Student: What is the target?

Tutor: It is the sulfur carrier subunit of molybdopterin synthase from Desulfobacterales, possibly just one domain of it.

Student: The target sequence is: MAIVLFAGELRKLVNGRDEVRISAGDIQACINILAKTYPRVKKTVYDKNGELSDSINIYINGDNIRGLNGISSTLRETDEVNIMSGFAAG

The starting binder, a nanobody numbered sequentially along its chain, is: QVQLQESGGGLVQAGGSLRLSCAASGSVSSIFMMGWYRQAPGKQRELVAVIMRRTRIYADSVKGRFTISRDNAKNTVYLQMDSLRPEDTAVYYCNAILRRGFDVHYWGQGTQVTVSS

Here is the predicted structure of the unmutated complex.
């Protein structure tokens, strides 16, 4: 299963867990599975149009998905996914 | 509790290099993420480079020019900054997030990096 890590304040979305293990074929599926247990994940990650929020960055093994295939980017079971805000919270 | 001590900032010509260091002390085994943010005048503090678990993450603006590394024996992270540009001028802050607790960022005092043309 891929390892999903939320940084800083975003860990509230997953009840403070350091990591969540998800079996999914792409980022969109990964977010959908997370949202079944953690309903605030979708509202934070996606904007009102259902697209990836400009304030959120998602990385697969350090590569920003905006430079890949966005939410359709492929996940493998050895991948590490990092979900972060682009700015530090004060 | 974690304390962060930065060093290595200064004045450098464009195209030059600097190496920043950040030593962590205290409850260092609890560190979940460690790395660097920066803040230029009139801008928000932005991510530069972090290590989270085994993944290194860089801002697009520094990728290929900056390298983050960690010495686990010394609980120290380094930022090697090459091919510096005037746009890299900012206060660079060391940051750590612990495994325990939400929303707790630990910050260093910041070190000024000034890149002159």
């Amino acid at each position: 299963m891929a390892i999903v890590l939320f940084a800083g304040e975003l860990r509230k979305l997953v009840n403070g867990r350091d990591e969540v293990r998800i079996s999914a074929g792409d980022i969109q599926a990964c977010i959908n599975i997370l949202a079944k247990t953690y309903p605030r994940v979708k509202k934070t990650v996606y904007d009102k149009n259902g697209e990836l929020s400009d304030s959120i960055n998602i990385y697969i093994n350090g590569d920003n998905i905006r430079g890949l295939n966005g939410i359709s980017s492929t996940l493998r079971e050895t991948d590490e996914v990092n979900i972060m805000s682009g700015f530090a919270a004060g | 509790q974690v304390q962060l001590q930065e060093s290595g900032g200064g004045l450098v010509q464009a195209g030059g290099s600097l190496r920043l260091s950040c030593a962590a002390s205290g409850s260092v085994s609890s560190i979940f993420m460690m790395g660097w943010y920066r803040q230029a005048p009139g801008k928000q503090r932005e991510l530069v480079a972090v290590i989270m678990r085994r993944t290194r993450i860089y801002a697009d603006s520094v990728k290929g020019r900056f390298t983050i590394s960690r010495d686990n024996a010394k609980n120290t992270v380094y930022l090697q900054m090459d091919s510096l540009r005037p746009e890299d001028t900012a206060v660079y802050y060391c940051n750590a997030i612990l495994r325990r607790g939400f929303d707790v960022h630990y910050w260093g005092q910041g070190t000024q990096v000034t890149v002159s043309s």

Where does it sit?

Tutor: Its CDR2 lies against target strands bearing L5, Y59, E80, N82 and M84. CDR1 and CDR3 approach R11 in a helix and D18 in a loop, while the framework reaches the target's tail. All structures and binding outcomes here are computed, not measured. Each step is compared with the parent, the best design so far.

Student: How does F32K in the binder's CDR1 alter recognition of the target?

Tutor: Predicted recognition worsens. F32 packs against the target's L5, R11 and D18. Lysine keeps D18 and hydrogen-bonds to its backbone, but gives up the other packing and puts a positive charge near R11. That repulsion may be the cost.

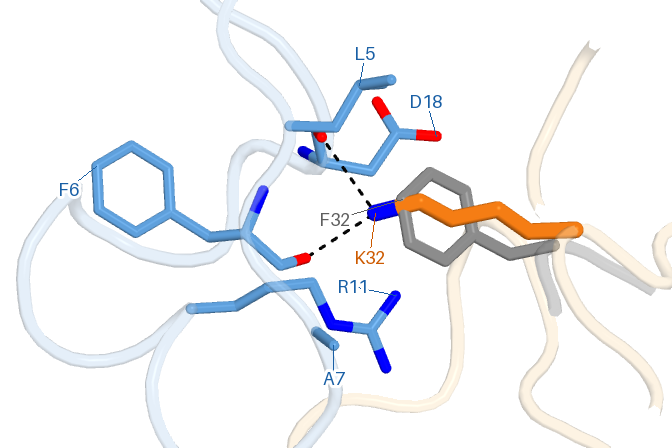
F32K near target L5, R11 and D18, with the old side chain gray, the new one orange and target residues blue. Here and below, any dashes link polar atoms that lie close in one sampled model; a bond that most other predictions lack is treated as absent in the text.

Student: Does the F102L variant, in CDR3, bind less or more avidly than the parent?

Tutor: About equally avidly, by prediction. F102 has no steady target contact in this parent, and leucine only grazes the target's R11, so little seems to be at stake. The starting design remains the parent.

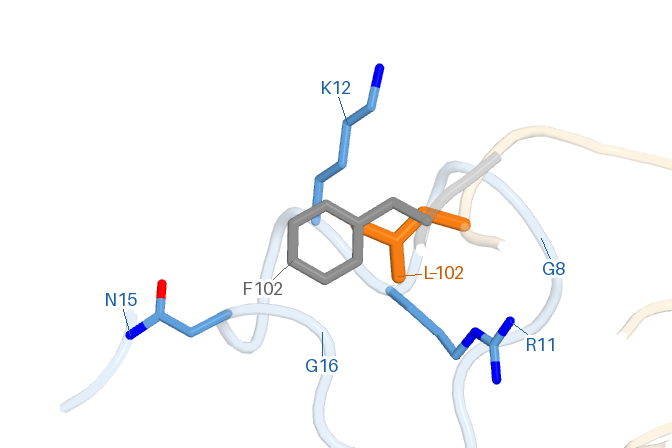
F102L with target R11, K12 and G16.

Student: Does F32Y improve binding, or is it a liability?

Tutor: Neither; it is predicted to be neutral. Tyrosine preserves the ring's packing on target L5, R11 and D18, and adds hydrogen bonds to the backbone of F6 and D18. These may merely repay the cost of taking a hydroxyl out of water. F32 stays.

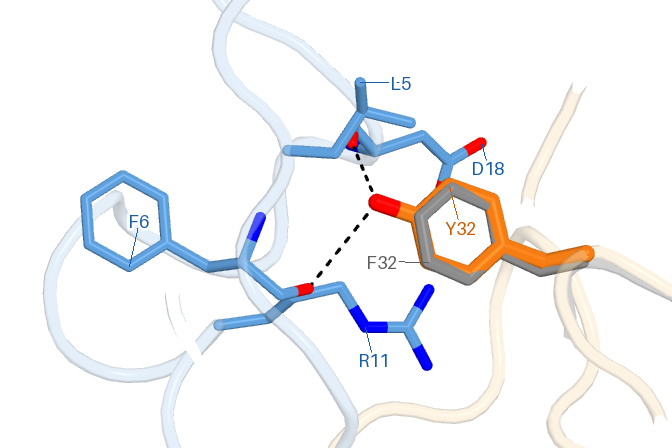
F32Y with target L5, F6, R11 and D18.

Student: Does T55G in CDR2 push affinity up or down?

Tutor: Down, and far down, in the prediction. T55 rests against the target's N61 and hydrogen-bonds to E80 through both backbone and side chain. The variant has no reliable pose to inspect, but glycine removes the side chain and loosens the backbone, and either could unsettle this attachment.

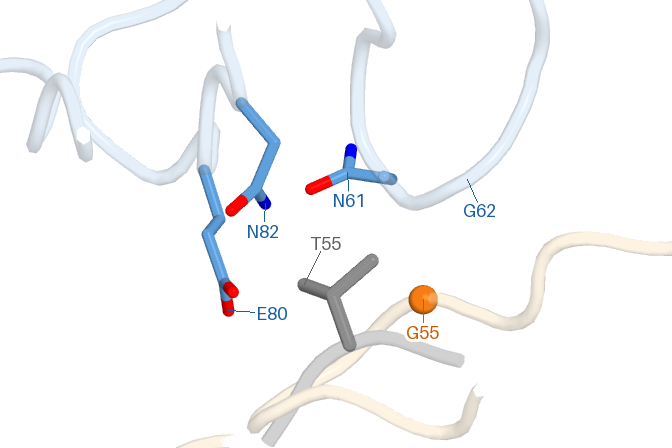
T55G with target N61, E80 and N82.

Student: Any binding benefit from V50F, also in CDR2?

Tutor: None; it is a predicted liability. V50 packs against the target's M84, which the larger phenylalanine only brushes. The binder gains contacts with target G8, F87 and A88, but others loosen around A7, G8 and E9. Perhaps the ring fits poorly and shifts the binder.

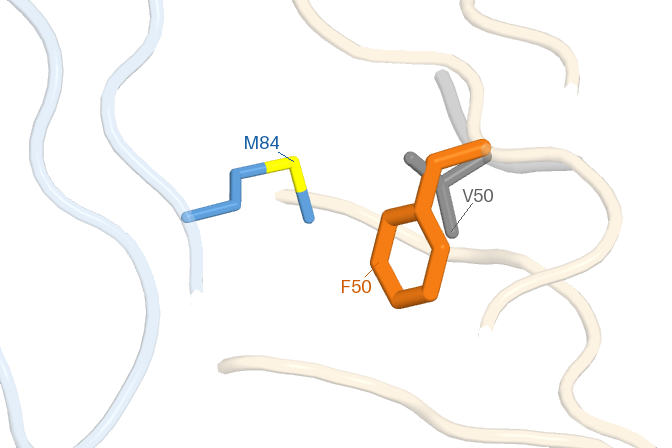
V50F with target M84.

Student: Does R53Y in CDR2 give better affinity than the parent has?

Tutor: No, poorer predicted affinity. R53 packs on the target's L5 and E80 and forms salt bridges with E19 and E80, despite the like charge of R21 nearby. Tyrosine retains the packing without the bridges, which suggests that this acidic patch favors a positive charge.

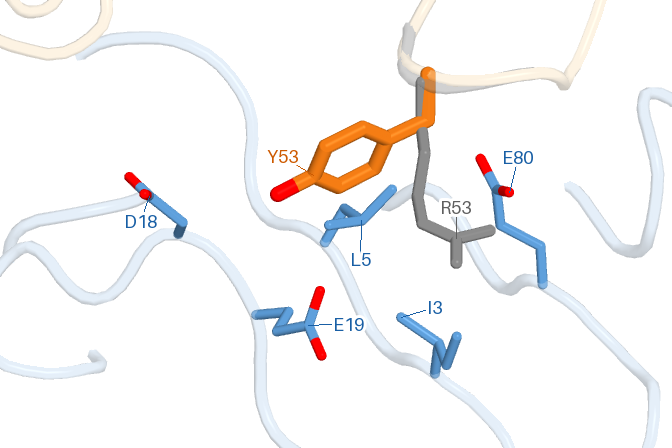
R53Y with target L5, E19 and E80.

Student: How does I57S in CDR2 alter recognition?

Tutor: Predicted recognition worsens greatly. I57 lays its branched hydrocarbon side chain against the target's Y59 and N82. Small, polar serine probably cannot cover that surface, although the variant yields no trustworthy pose to confirm this.

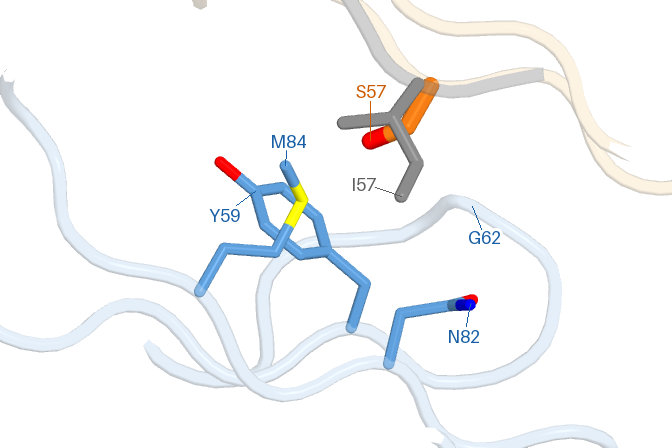
I57S, with the variant laid onto the earlier design's pose, near target Y59 and N82.

Student: Is the F32N variant a less or more avid binder?

Tutor: It is expected to be about as avid, so the parent stays. Asparagine trades the ring's packing for glancing contacts with target F6, A7, G8 and R11, and the binder's L98 loses its backbone hydrogen bond to R11. The contacts don't explain this tolerance. It does suggest that lysine's problem is its charge more than the missing ring.

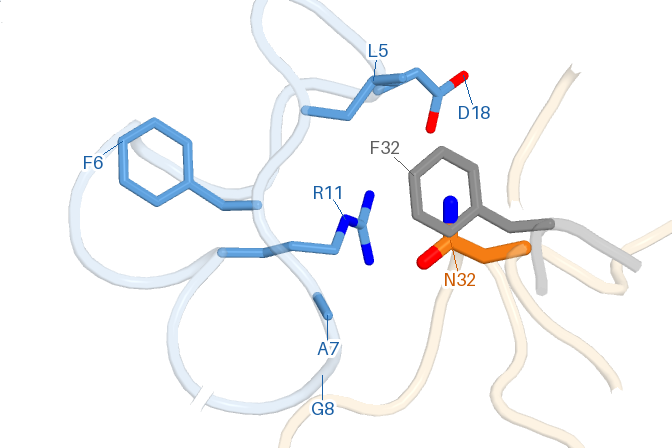
F32N with target F6, A7, G8 and R11.

Student: Does M52Y+T55Q+R100Q improve binding, or is it a liability?

Tutor: It is a large predicted liability. In the parent's CDR2, M52 nestles against target L5, A7, N82 and M84, and T55 holds E80; R100 in CDR3 only skims R11. No dependable pose emerges for the variant. Bulkier side chains could crowd the CDR2 contacts, but no single replacement can be blamed.

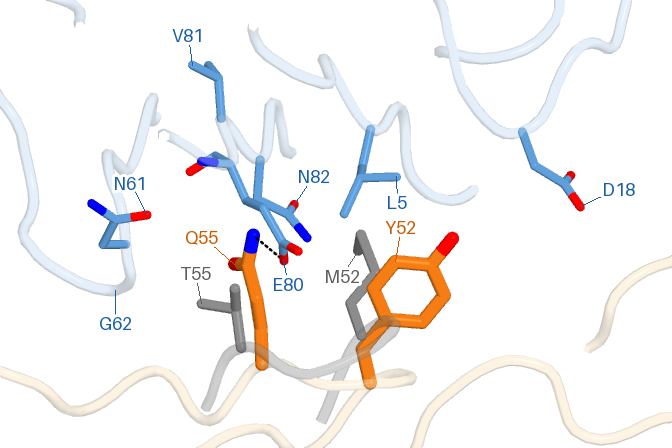
T55Q and M52Y with target L5, N61, E80 and N82.

Student: Which way does L98F in CDR3 push affinity?

Tutor: Up, by prediction, and this variant becomes the parent. L98 makes a backbone hydrogen bond to the target's R11, whereas phenylalanine hardly meets that residue. Elsewhere, binder F32 gains packing on target F6 and binder R53 on I3, while I97 loses G8. Local contacts don't explain the gain; the ring may act indirectly by reshaping the loop.

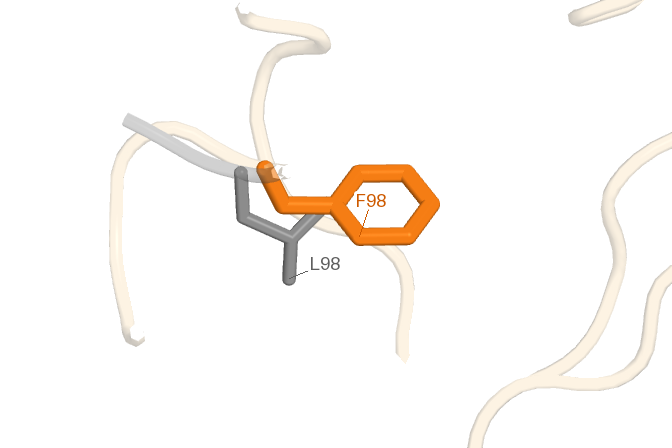
L98F, with no target residue close enough to be drawn.

Student: Any binding benefit from T55S+F98L+R99F?

Tutor: None; predicted binding is far worse, and no pose is convincing. Serine keeps a hydroxyl but lacks the methyl of T55, which now packs on target N61 and N82. F98L undoes the previous gain, and R99F removes CDR3's salt bridge to target D18. Any of these could contribute.

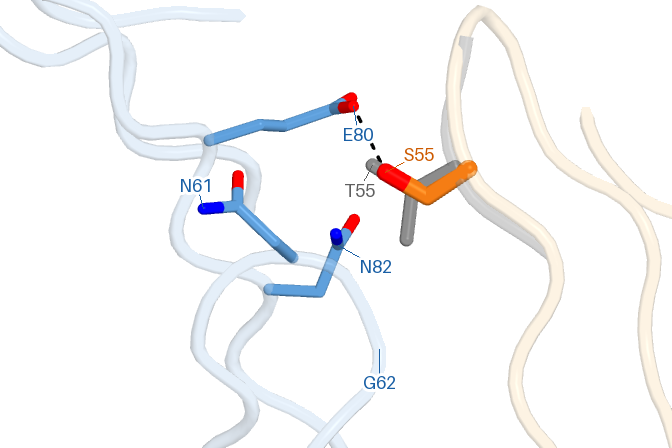
T55S with target N61, E80 and N82.

Student: Does R99K+F102Y+D103E, all in CDR3, give better affinity than the parent has?

Tutor: Yes, better predicted affinity, and all three are carried forward. K99 keeps the backbone hydrogen bond to target R11 and the packing on D18, without the salt bridge. F102 already packs on target R11, K12 and G16 in this parent, and tyrosine does likewise. E103 still touches K12 but loses aspartate's salt bridge to it and the contact with E9. Framework R45 gains packing on target A88. These contacts don't readily explain the improvement, and the credit belongs to the set.

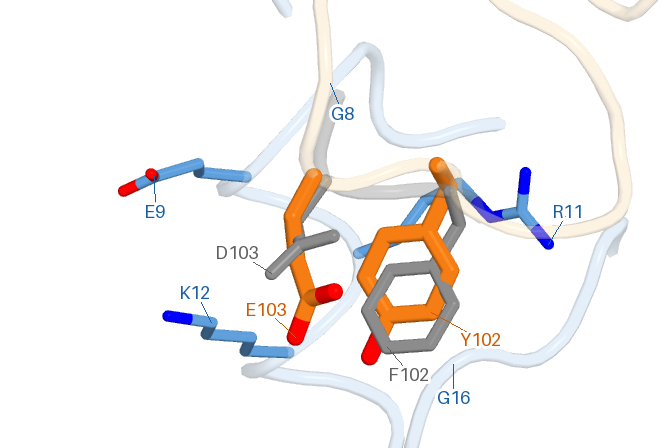
F102Y and D103E with target E9, R11, K12 and G16.

Student: How does I57P alter recognition?

Tutor: Predicted recognition is much worse, with no credible pose. Proline is nonpolar, but its ring folds back onto the backbone and restricts it. Like serine, it probably cannot reproduce isoleucine's reach to the target's Y59 and N82.

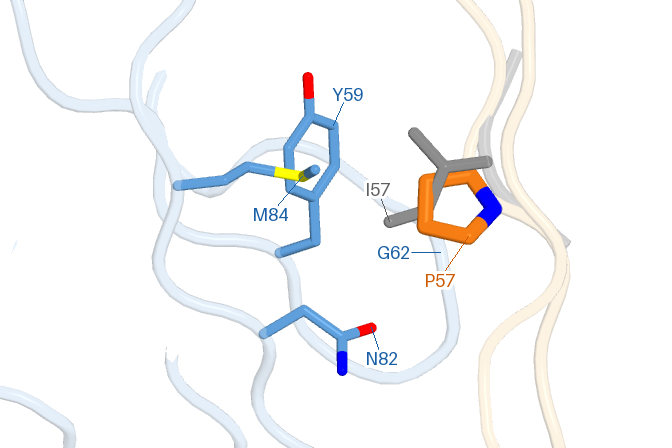
I57P with target Y59 and N82.

Student: Does the R54Q variant, in CDR2, bind less or more avidly?

Tutor: About equally, as modelled. R54 hydrogen-bonds to the backbone of target T78 and forms a salt bridge with E80. Glutamine keeps only a faint touch on E80, while binder E103 picks up target E9. The charge seems dispensable here, perhaps because R53 already pairs with E80. The parent keeps R54.

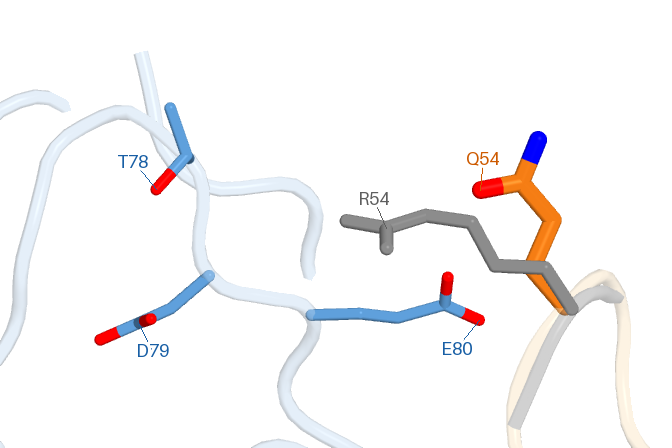
R54Q with target T78, D79 and E80.

Student: Does Y102M improve binding, or is it a liability?

Tutor: It is a severe liability in the prediction. Y102 lies against target R11, K12 and G16, but methionine only grazes K12, and binder R45 loses target A88. A flat ring probably suits those long side chains better than a flexible chain does. Leucine's earlier neutrality fits this, since that parent has no steady contact here to lose.

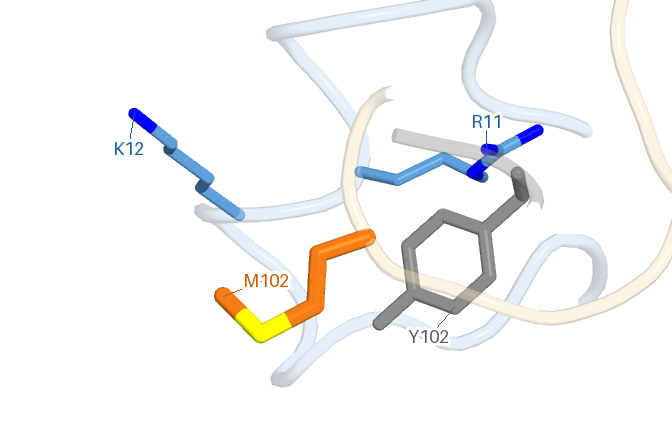
Y102M, with the old binder laid onto the new pose, near target R11 and K12.

Student: Does R53H+F98D+K99R push affinity up or down?

Tutor: Sharply down, by prediction. H53 packs on target L5 and E80 and hydrogen-bonds to E80, but loses I3 and the salt bridges to E19 and E80. D98, like phenylalanine, scarcely reaches target R11. R99 regains its salt bridge to D18, which evidently cannot rescue the set. Losing the charge at 53 echoes R53Y, though replacing the ring at 98 may also matter.

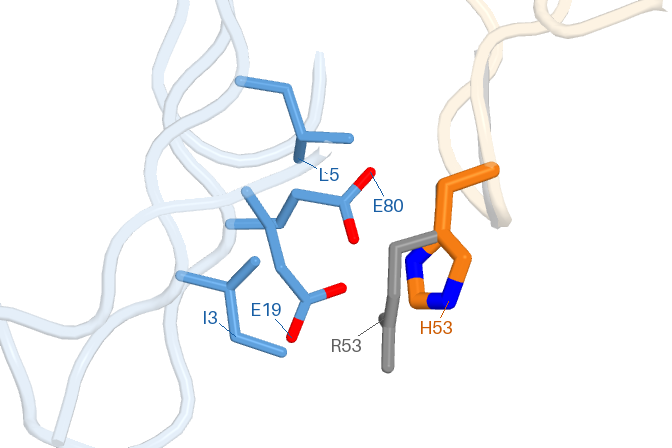
R53H with target I3, L5, E19 and E80.

Student: Which design comes out best overall?

Tutor: The one carrying L98F+R99K+F102Y+D103E. It is predicted to bind far better than the start, with moderate confidence in the modelled interface.

Its sequence is: QVQLQESGGGLVQAGGSLRLSCAASGSVSSIFMMGWYRQAPGKQRELVAVIMRRTRIYADSVKGRFTISRDNAKNTVYLQMDSLRPEDTAVYYCNAIFKRGYEVHYWGQGTQVTVSS

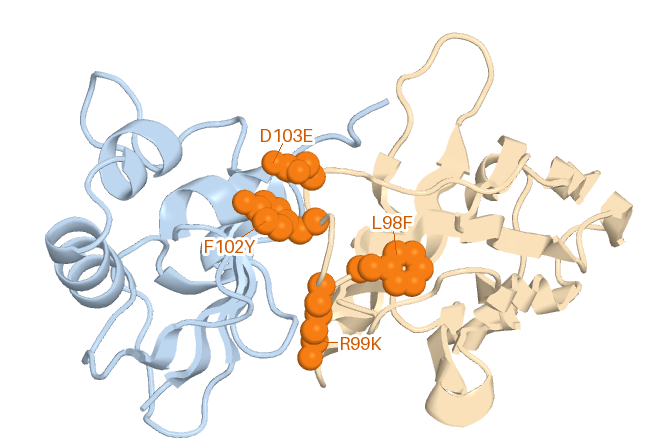
The final complex, with the target pale blue, the binder pale orange and side chains that differ from the start as orange spheres.

Student: What does this target want from a binder?

Tutor: The predictions favor keeping CDR2 against the target's strands: positively charged R53 for E19 and E80, small hydrogen-bonding T55 for E80, and branched, nonpolar I57 for Y59 and N82. M52 also packs broadly there, though it is never changed alone.

In CDR3 they favor phenylalanine at 98, apparently for an indirect effect, and an aromatic ring at 102 once it lies against target R11, K12 and G16. K99 and E103 are supported only in combination with Y102. Binder position 32 accepts phenylalanine, tyrosine or asparagine, and 54 tolerates glutamine.

The predictions argue against a positive charge at 32 beside target R11, a bulky ring at 50, losing the charge at 53, glycine at 55, serine or proline at 57, and methionine in place of Y102.